# Nanobody variants against a DUF1659 domain-containing protein

Target, a DUF1659 domain-containing protein or one domain of it: MAVETIVTDLTLRLVLNAGLDKNGKTVFKNKQLKQVKPNADLEKVHDVARALSSLQELKLHAVQVVSTTDLSNL

Starting nanobody, numbered sequentially along the chain: QLQLVESGGGLVQAGGSLRLSCTASGSTDLMGWFRQGPGKEREFVAMIRWRDGSTYYADSVKGRFTISRDNAKNTLYLQMNSLKSEDTAVYYCAAYILGDDDIILVWGKGTRVTVSS

All structures and outcomes here are computed predictions, untested by experiment.

## The target's strand and helix

Step 1. The binder's Gly99 forms a backbone hydrogen bond to target Lys31. Does the G99D variant bind less well than the starting baseline?

Prediction: No, about as well, and the baseline stays. Asp99 only grazes Lys31, but the backbone of binder Asp100 picks up the bond, which may compensate.

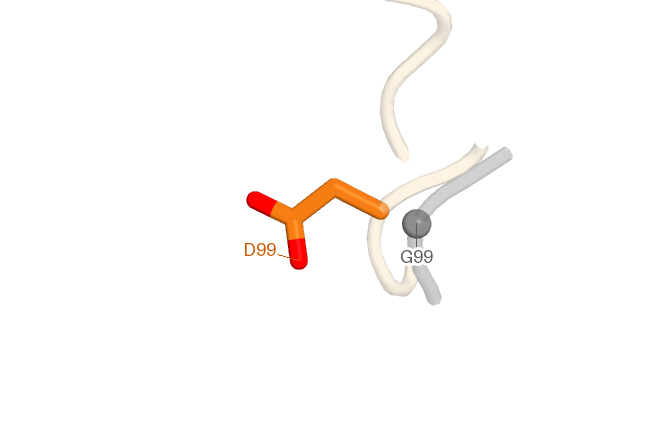
G99D, with the old side chain gray and the new one orange; target residues, blue in other close-ups, are too distant to appear. The close-ups each come from a single predicted structure, whose polar contacts are dashed; a bond that most other predictions lack is treated as absent in the text.

Step 2. Binder Ile103 lies against target Lys31, Gln32 and Leu33, sharing a backbone hydrogen bond with Gln32. Is I103V a neutral replacement?

Prediction: No, it is detrimental. The variant has no reliably modelled position on the target. Valine is one carbon smaller and may underfill the space beside this strand.

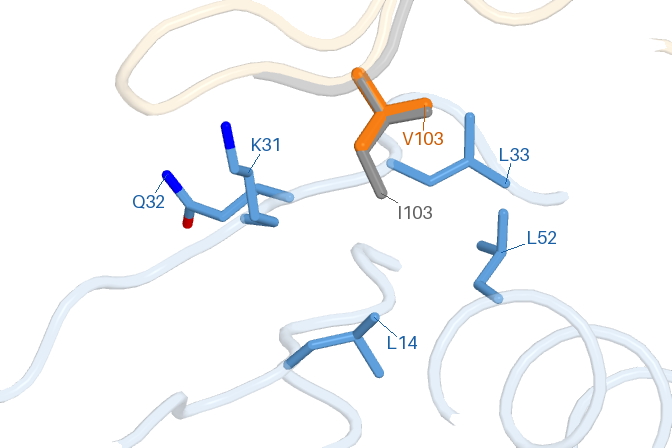
I103V beside target Leu14, Lys31, Gln32, Leu33 and Leu52.

Step 3. Binder Leu30 touches target Leu55, while binder Tyr56 covers Arg50, Ala51, Ser54 and Leu55 on the target's helix. How would L30D with Y56R change the interaction?

Prediction: It would greatly weaken it, leaving no dependable pose. Both replacements bring charge to a largely nonpolar patch, so either could be responsible.

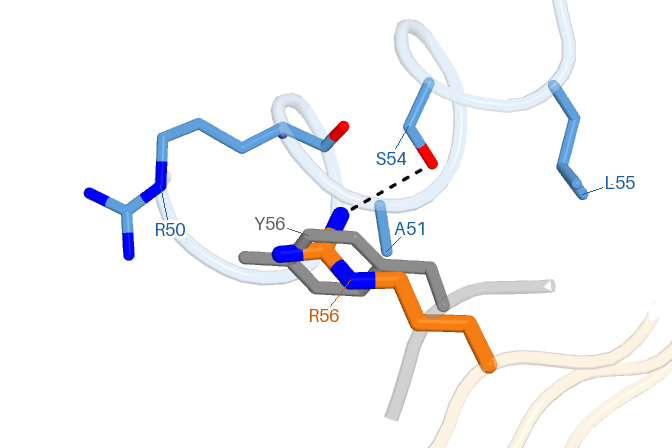
Y56R beside target Arg50, Ala51, Ser54 and Leu55.

Step 4. Binder Arg51 forms a salt bridge with target Glu57, and binder Tyr96 rests on target Leu52. What does R51Y with Y96W do to recognition?

Prediction: Recognition suffers, and the new contacts are uncertain. Tyrosine cannot keep the salt bridge and tryptophan may crowd the helix, but these effects are not separated.

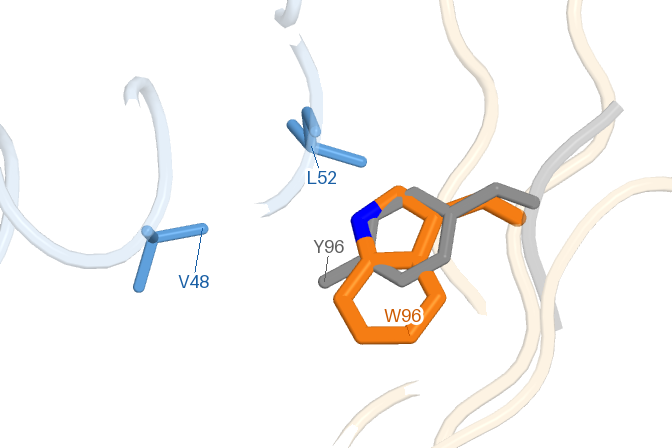
Y96W near target Val48 and Leu52.

Step 5. Binder Leu30 and Arg49 both touch target Leu55, and Arg49 hydrogen-bonds to its backbone. Does the variant with L30W and R49F bind less well than the baseline?

Prediction: Yes, far less well, with no convincing placement. The aromatic rings may be too bulky here, and phenylalanine's side chain cannot donate a hydrogen bond.

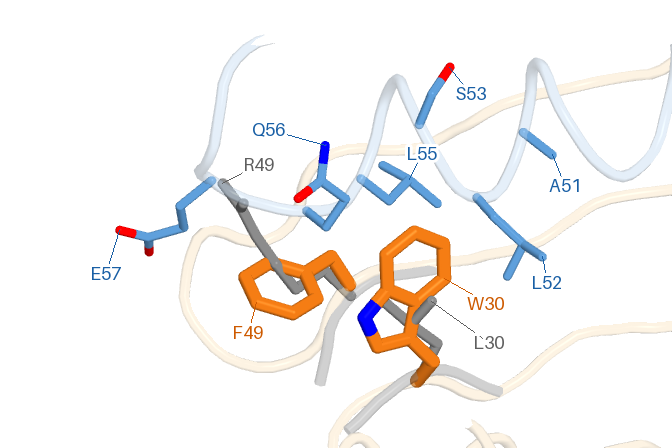
L30W and R49F, laid onto the baseline's pose, near target Leu52, Leu55 and Glu57.

Step 6. Binder Met47 meets target Ala51, Leu52 and Leu55, while binder Leu105 meets target Leu33. Is M47W with L105P neutral for binding?

Prediction: No, it is detrimental, and the arrangement is unclear. A rigid tryptophan may not fit where methionine bends, or proline may distort the binder's backbone.

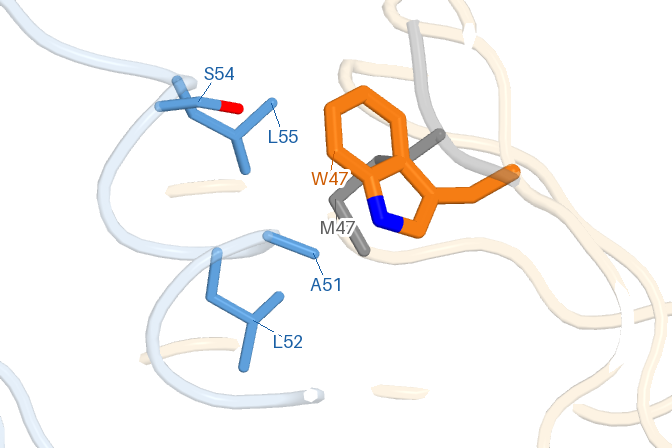
M47W against target Ala51, Leu52, Ser54 and Leu55.

Step 7. Binder Gly99 bonds to target Lys31, and binder Ile103 lines the target strand from Lys31 to Leu33. How would G99W with I103Y alter the interaction?

Prediction: It would weaken it sharply, so the starting design remains the baseline. No trustworthy pose emerges; the added bulk may keep the two backbones from pairing.

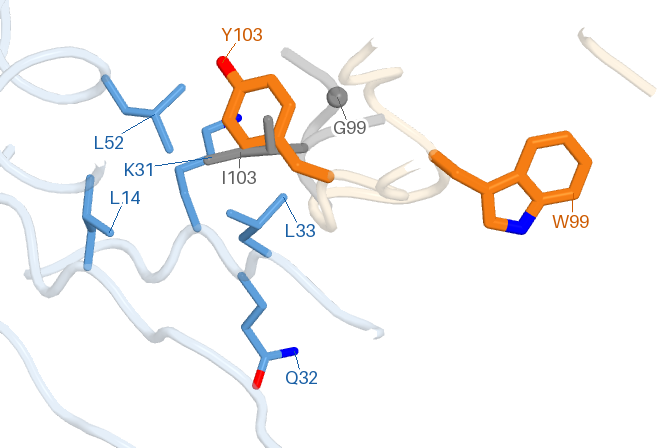
I103Y and G99W with target Leu14, Lys31, Gln32, Leu33 and Leu52.

## Around the target's Leu52 and Leu55

Step 8. Binder Leu30 contacts target Leu55, and binder Arg51 pairs with target Glu57. How does L30V with R51Y affect recognition?

Prediction: Recognition improves, and both replacements enter the baseline. Val30 still touches Leu55, while Tyr51 makes no lasting contact. Binder Ile103 gains target Leu14, and binder Tyr56 loses target Arg50. The smaller valine may let the binder settle differently, though neither replacement is tested alone. Arg51's salt bridge appears dispensable, which casts suspicion on Trp96 in step 4.

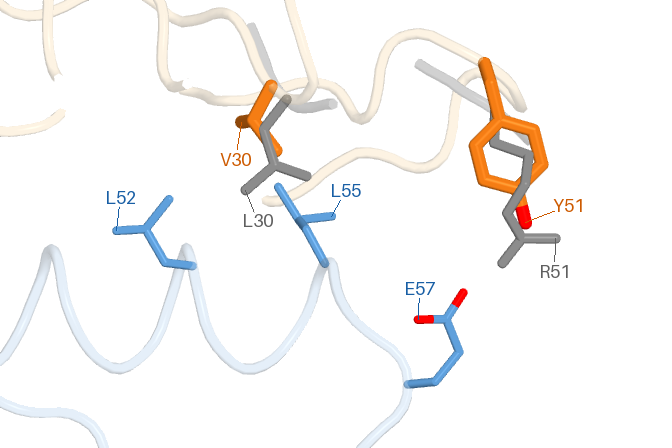
L30V and R51Y near target Leu52, Leu55 and Glu57.

Step 9. Binder Thr55 only brushes target Leu55, while binder Tyr56 covers target Ala51, Ser54 and Leu55. Does the variant with T55I and Y56S bind less well than the baseline?

Prediction: Yes, less well. Binder Ile55 remains peripheral, and Ser56 reaches only Ala51. Losing the ring's broad cover over the helix is a plausible cause.

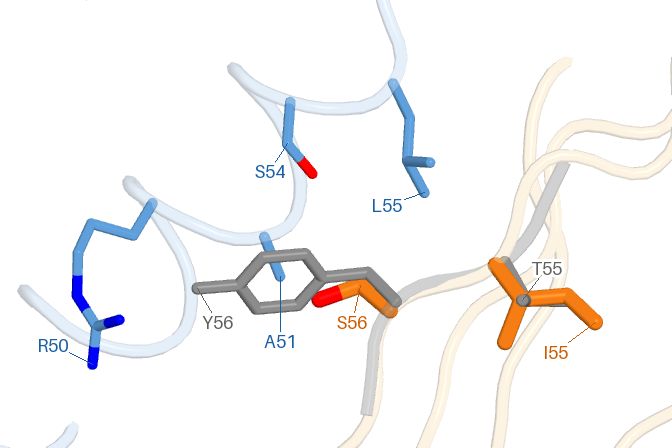
Y56S and T55I beside target Arg50, Ala51, Ser54 and Leu55.

Step 10. Binder Tyr96 touches target Leu52, and binder Ile103 touches target Leu14 and Lys31 through Leu33. Is Y96F with I103L a neutral change?

Prediction: No, it is detrimental. Phe96 keeps Leu52, and Leu103 keeps the strand pairing but loses Leu14. Isoleucine's branching may fit better, or tyrosine's hydroxyl may matter.

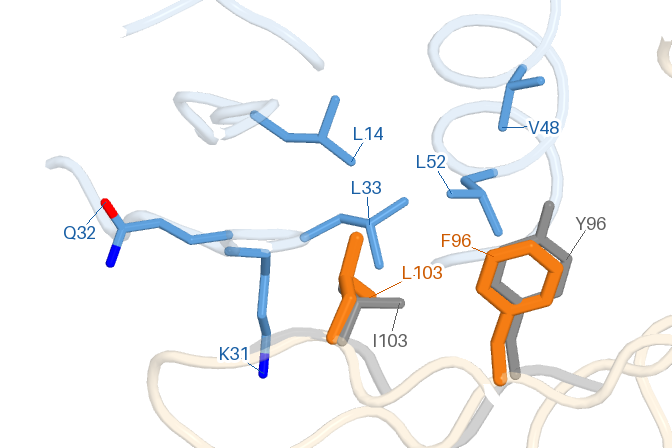
I103L and Y96F among target Leu14, Leu33, Val48 and Leu52.

Step 11. Binder Ile48 scarcely reaches target Leu55, whereas binder Arg49 leans on it and now forms a salt bridge with target Glu57. How would I48L with R49Q change the interaction?

Prediction: It would weaken it severely, with no well-defined pose. Shorter, uncharged glutamine cannot make that bridge, a likely cost, although Leu48 may contribute.

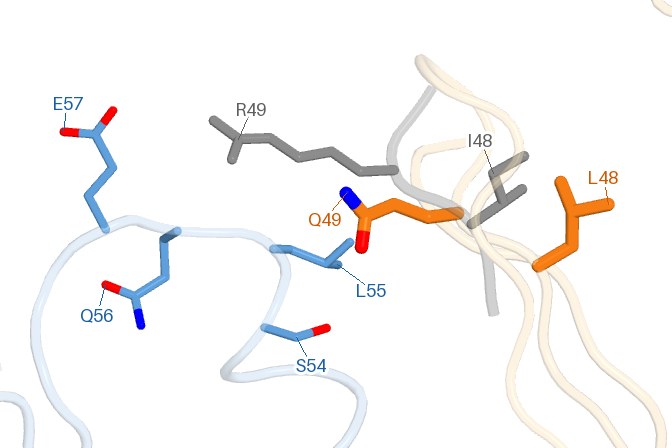
R49Q and I48L near target Ser54, Leu55, Gln56 and Glu57.

Step 12. Binder Tyr56 spans target Ala51, Ser54 and Leu55. What effect does Y56E alone have on recognition?

Prediction: Recognition suffers greatly, and the binder cannot be placed reliably. Glutamate probably makes a poor cover for this patch, since it lacks a flat ring and its charge is costly to bury.

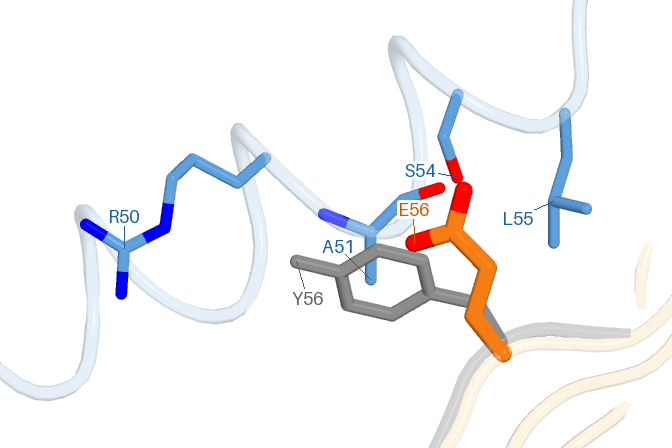
Y56E, laid onto the baseline's pose, beside target Arg50, Ala51, Ser54 and Leu55.

## The binder's CDR3 loop

Step 13. Binder Gly99 bonds through its backbone to target Lys31, and binder Leu105 contacts target Leu33. Does the variant with G99L and L105V bind less well than the baseline?

Prediction: No, it binds better, and both replacements are kept. Both contacts persist. Binder Asp100 adds a backbone hydrogen bond to Lys31, binder Asp102 forms a salt bridge with target Lys34, and binder Ile103 reaches target Leu52. Together the replacements may seat the loop more snugly.

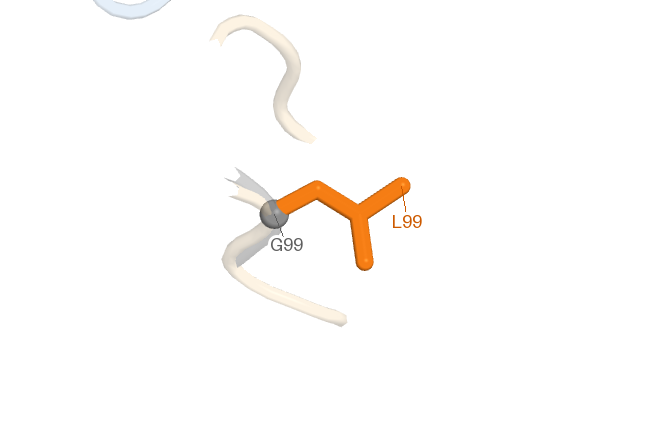
G99L, with no target residue near enough to be drawn.

Step 14. Binder Asp100 bonds to target Lys31, while binder Ile103 sits among target Leu14, Leu52 and Lys31 through Leu33. Is D100A with I103L neutral?

Prediction: No, it is strongly detrimental, and the contacts become uncertain. Leucine may fit poorly, as suspected in step 10, and removing aspartate may unsettle the loop.

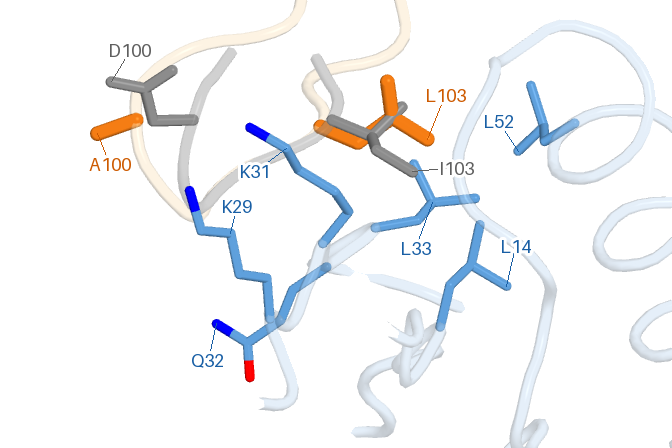
I103L and D100A near target Leu14, Lys29, Lys31, Leu33 and Leu52.

Step 15. Binder Leu98 makes only glancing contact with target Lys31 and Gln56. How would L98W change the interaction?

Prediction: It would strengthen it, and Trp98 joins the baseline. Its ring presses against target Leu14, Lys31, Leu52 and Gln56, apparently filling space between strands and helix. That seems to outweigh binder Glu43 losing its salt bridge to target Lys44 and binder Ile103 losing Leu52.

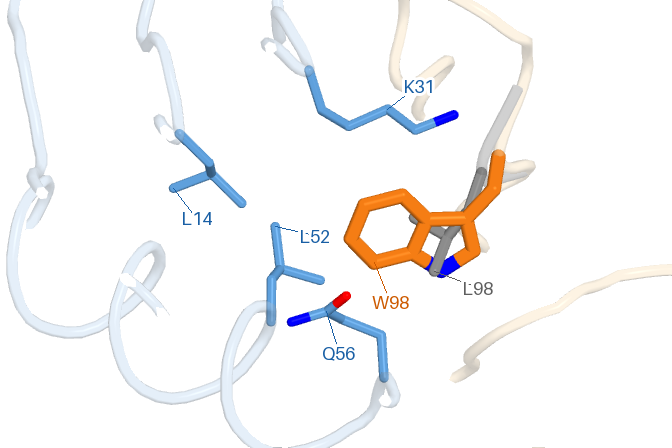
L98W among target Leu14, Lys31, Leu52 and Gln56.

Step 16. Binder Arg49 engages target Leu55 and Glu57, and binder Ile103 runs along target Lys31 through Leu33. How does recognition respond to R49Y with I103E?

Prediction: It suffers badly, and no credible pose remains. Tyrosine forfeits the salt bridge, while glutamate puts charge in a hydrophobic space; either could explain the loss.

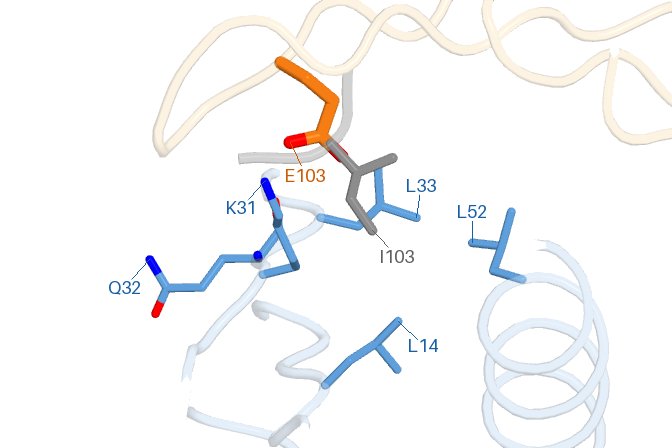
I103E, laid onto the baseline's pose, near target Leu14, Lys31, Leu33 and Leu52.

Step 17. Binder Tyr96 rests on target Leu52, and binder Asp101 pairs backbones with target Gln32. Does the variant with Y96E and D101N bind less well than the baseline?

Prediction: Yes, much less well, with its placement unresolved. Asparagine could in principle keep a backbone bond, so charge beside Leu52 is the likelier cause.

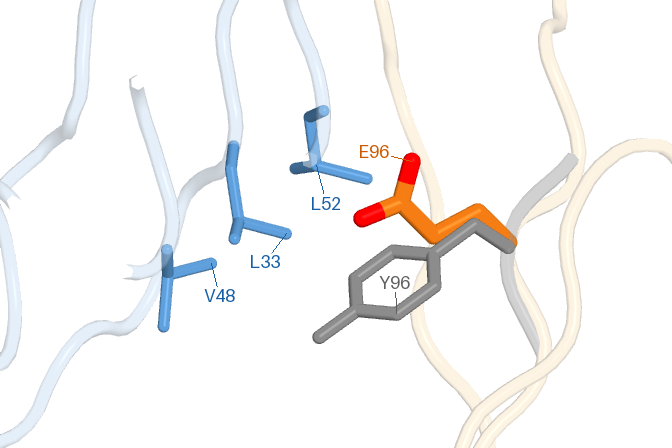
Y96E, laid onto the baseline's pose, near target Leu33, Val48 and Leu52.

## The binder's CDR2 region and other contacts

Step 18. Binder Met47 contacts target Ala51, Leu52 and Leu55, while the binder's own Ser54 skims Leu55. Is M47Y with S54T neutral for binding?

Prediction: No, it is highly detrimental. Yet Tyr47 keeps the same partners, Thr54 settles against Leu55, binder Arg49 bonds to that leucine's backbone, and binder Glu43 regains its bridge to target Lys44. The contacts do not explain this result.

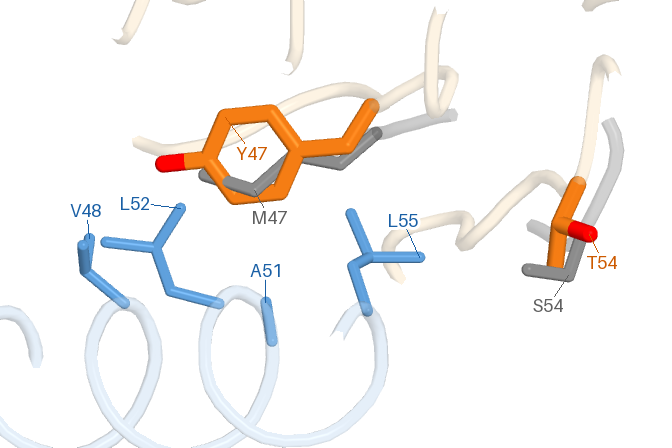
M47Y and S54T beside target Val48, Ala51, Leu52 and Leu55.

Step 19. Binder Ser54 hardly meets target Leu55, and binder Val105 touches target Leu33. How would S54T with V105L change the interaction?

Prediction: It would weaken it, so the baseline stands. Thr54 rests against Leu55 and Leu105 keeps Leu33. Binder Arg49 trades its bridge with target Glu57 for a bond to Leu55's backbone, and binder Leu99 loses its bond to target Lys31. These losses may outweigh the added packing.

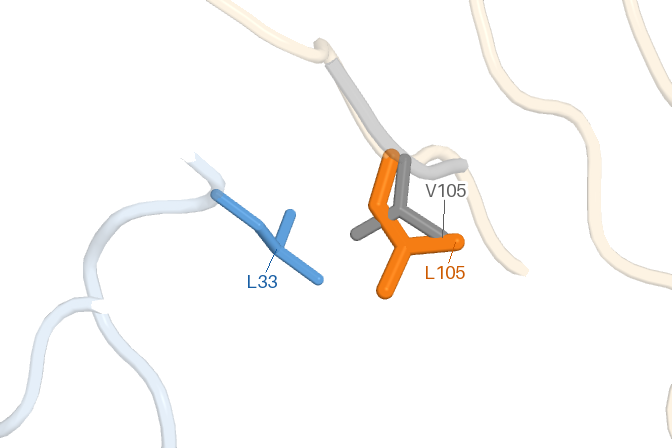
V105L beside target Leu33.

## The whole interface

The best design of the series comes from step 15 and carries L30V, R51Y, L98W, G99L and L105V. It is predicted to bind far better than the start, with moderate confidence in the modelled interface.

Its sequence: QLQLVESGGGLVQAGGSLRLSCTASGSTDVMGWFRQGPGKEREFVAMIRWYDGSTYYADSVKGRFTISRDNAKNTLYLQMNSLKSEDTAVYYCAAYIWLDDDIIVVWGKGTRVTVSS

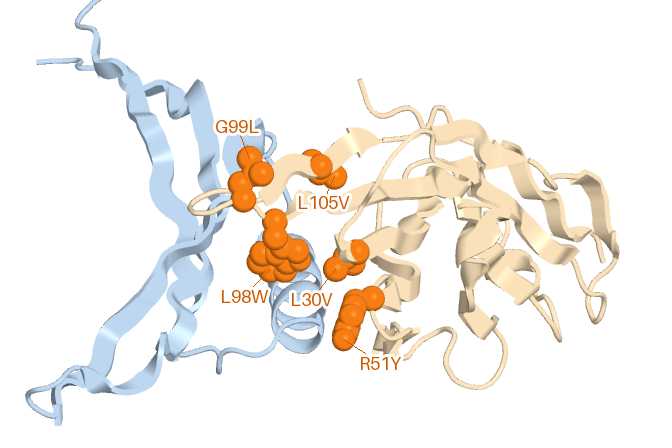
The final complex, with the target pale blue, the binder pale orange and side chains that differ from the start as orange spheres.

The predictions favor a binder that covers the target's helix at Ala51, Leu52 and Leu55 with well-fitted, largely nonpolar side chains: compact Val30, flexible Met47 and aromatic Tyr56 and Tyr96. Binder Arg49 supplies the length and charge to reach target Glu57. Binder Phe34 and Phe44 also meet the helix but are never varied.

Along target Lys31 to Lys34, they favor backbone hydrogen bonds from binder residues 99, 100, 101 and 103, with Asp102 offering a salt bridge. The preferred loop has isoleucine at 103, a large ring at 98, and Leu99 together with Val105.

They weigh against charge at binder positions 30, 56, 96 and 103, bulky rings at 30, 47 and 103, and replacing Arg49, although most of that evidence comes from paired replacements. Extra bulk looks most useful where there is hydrophobic space left to fill, as at position 98.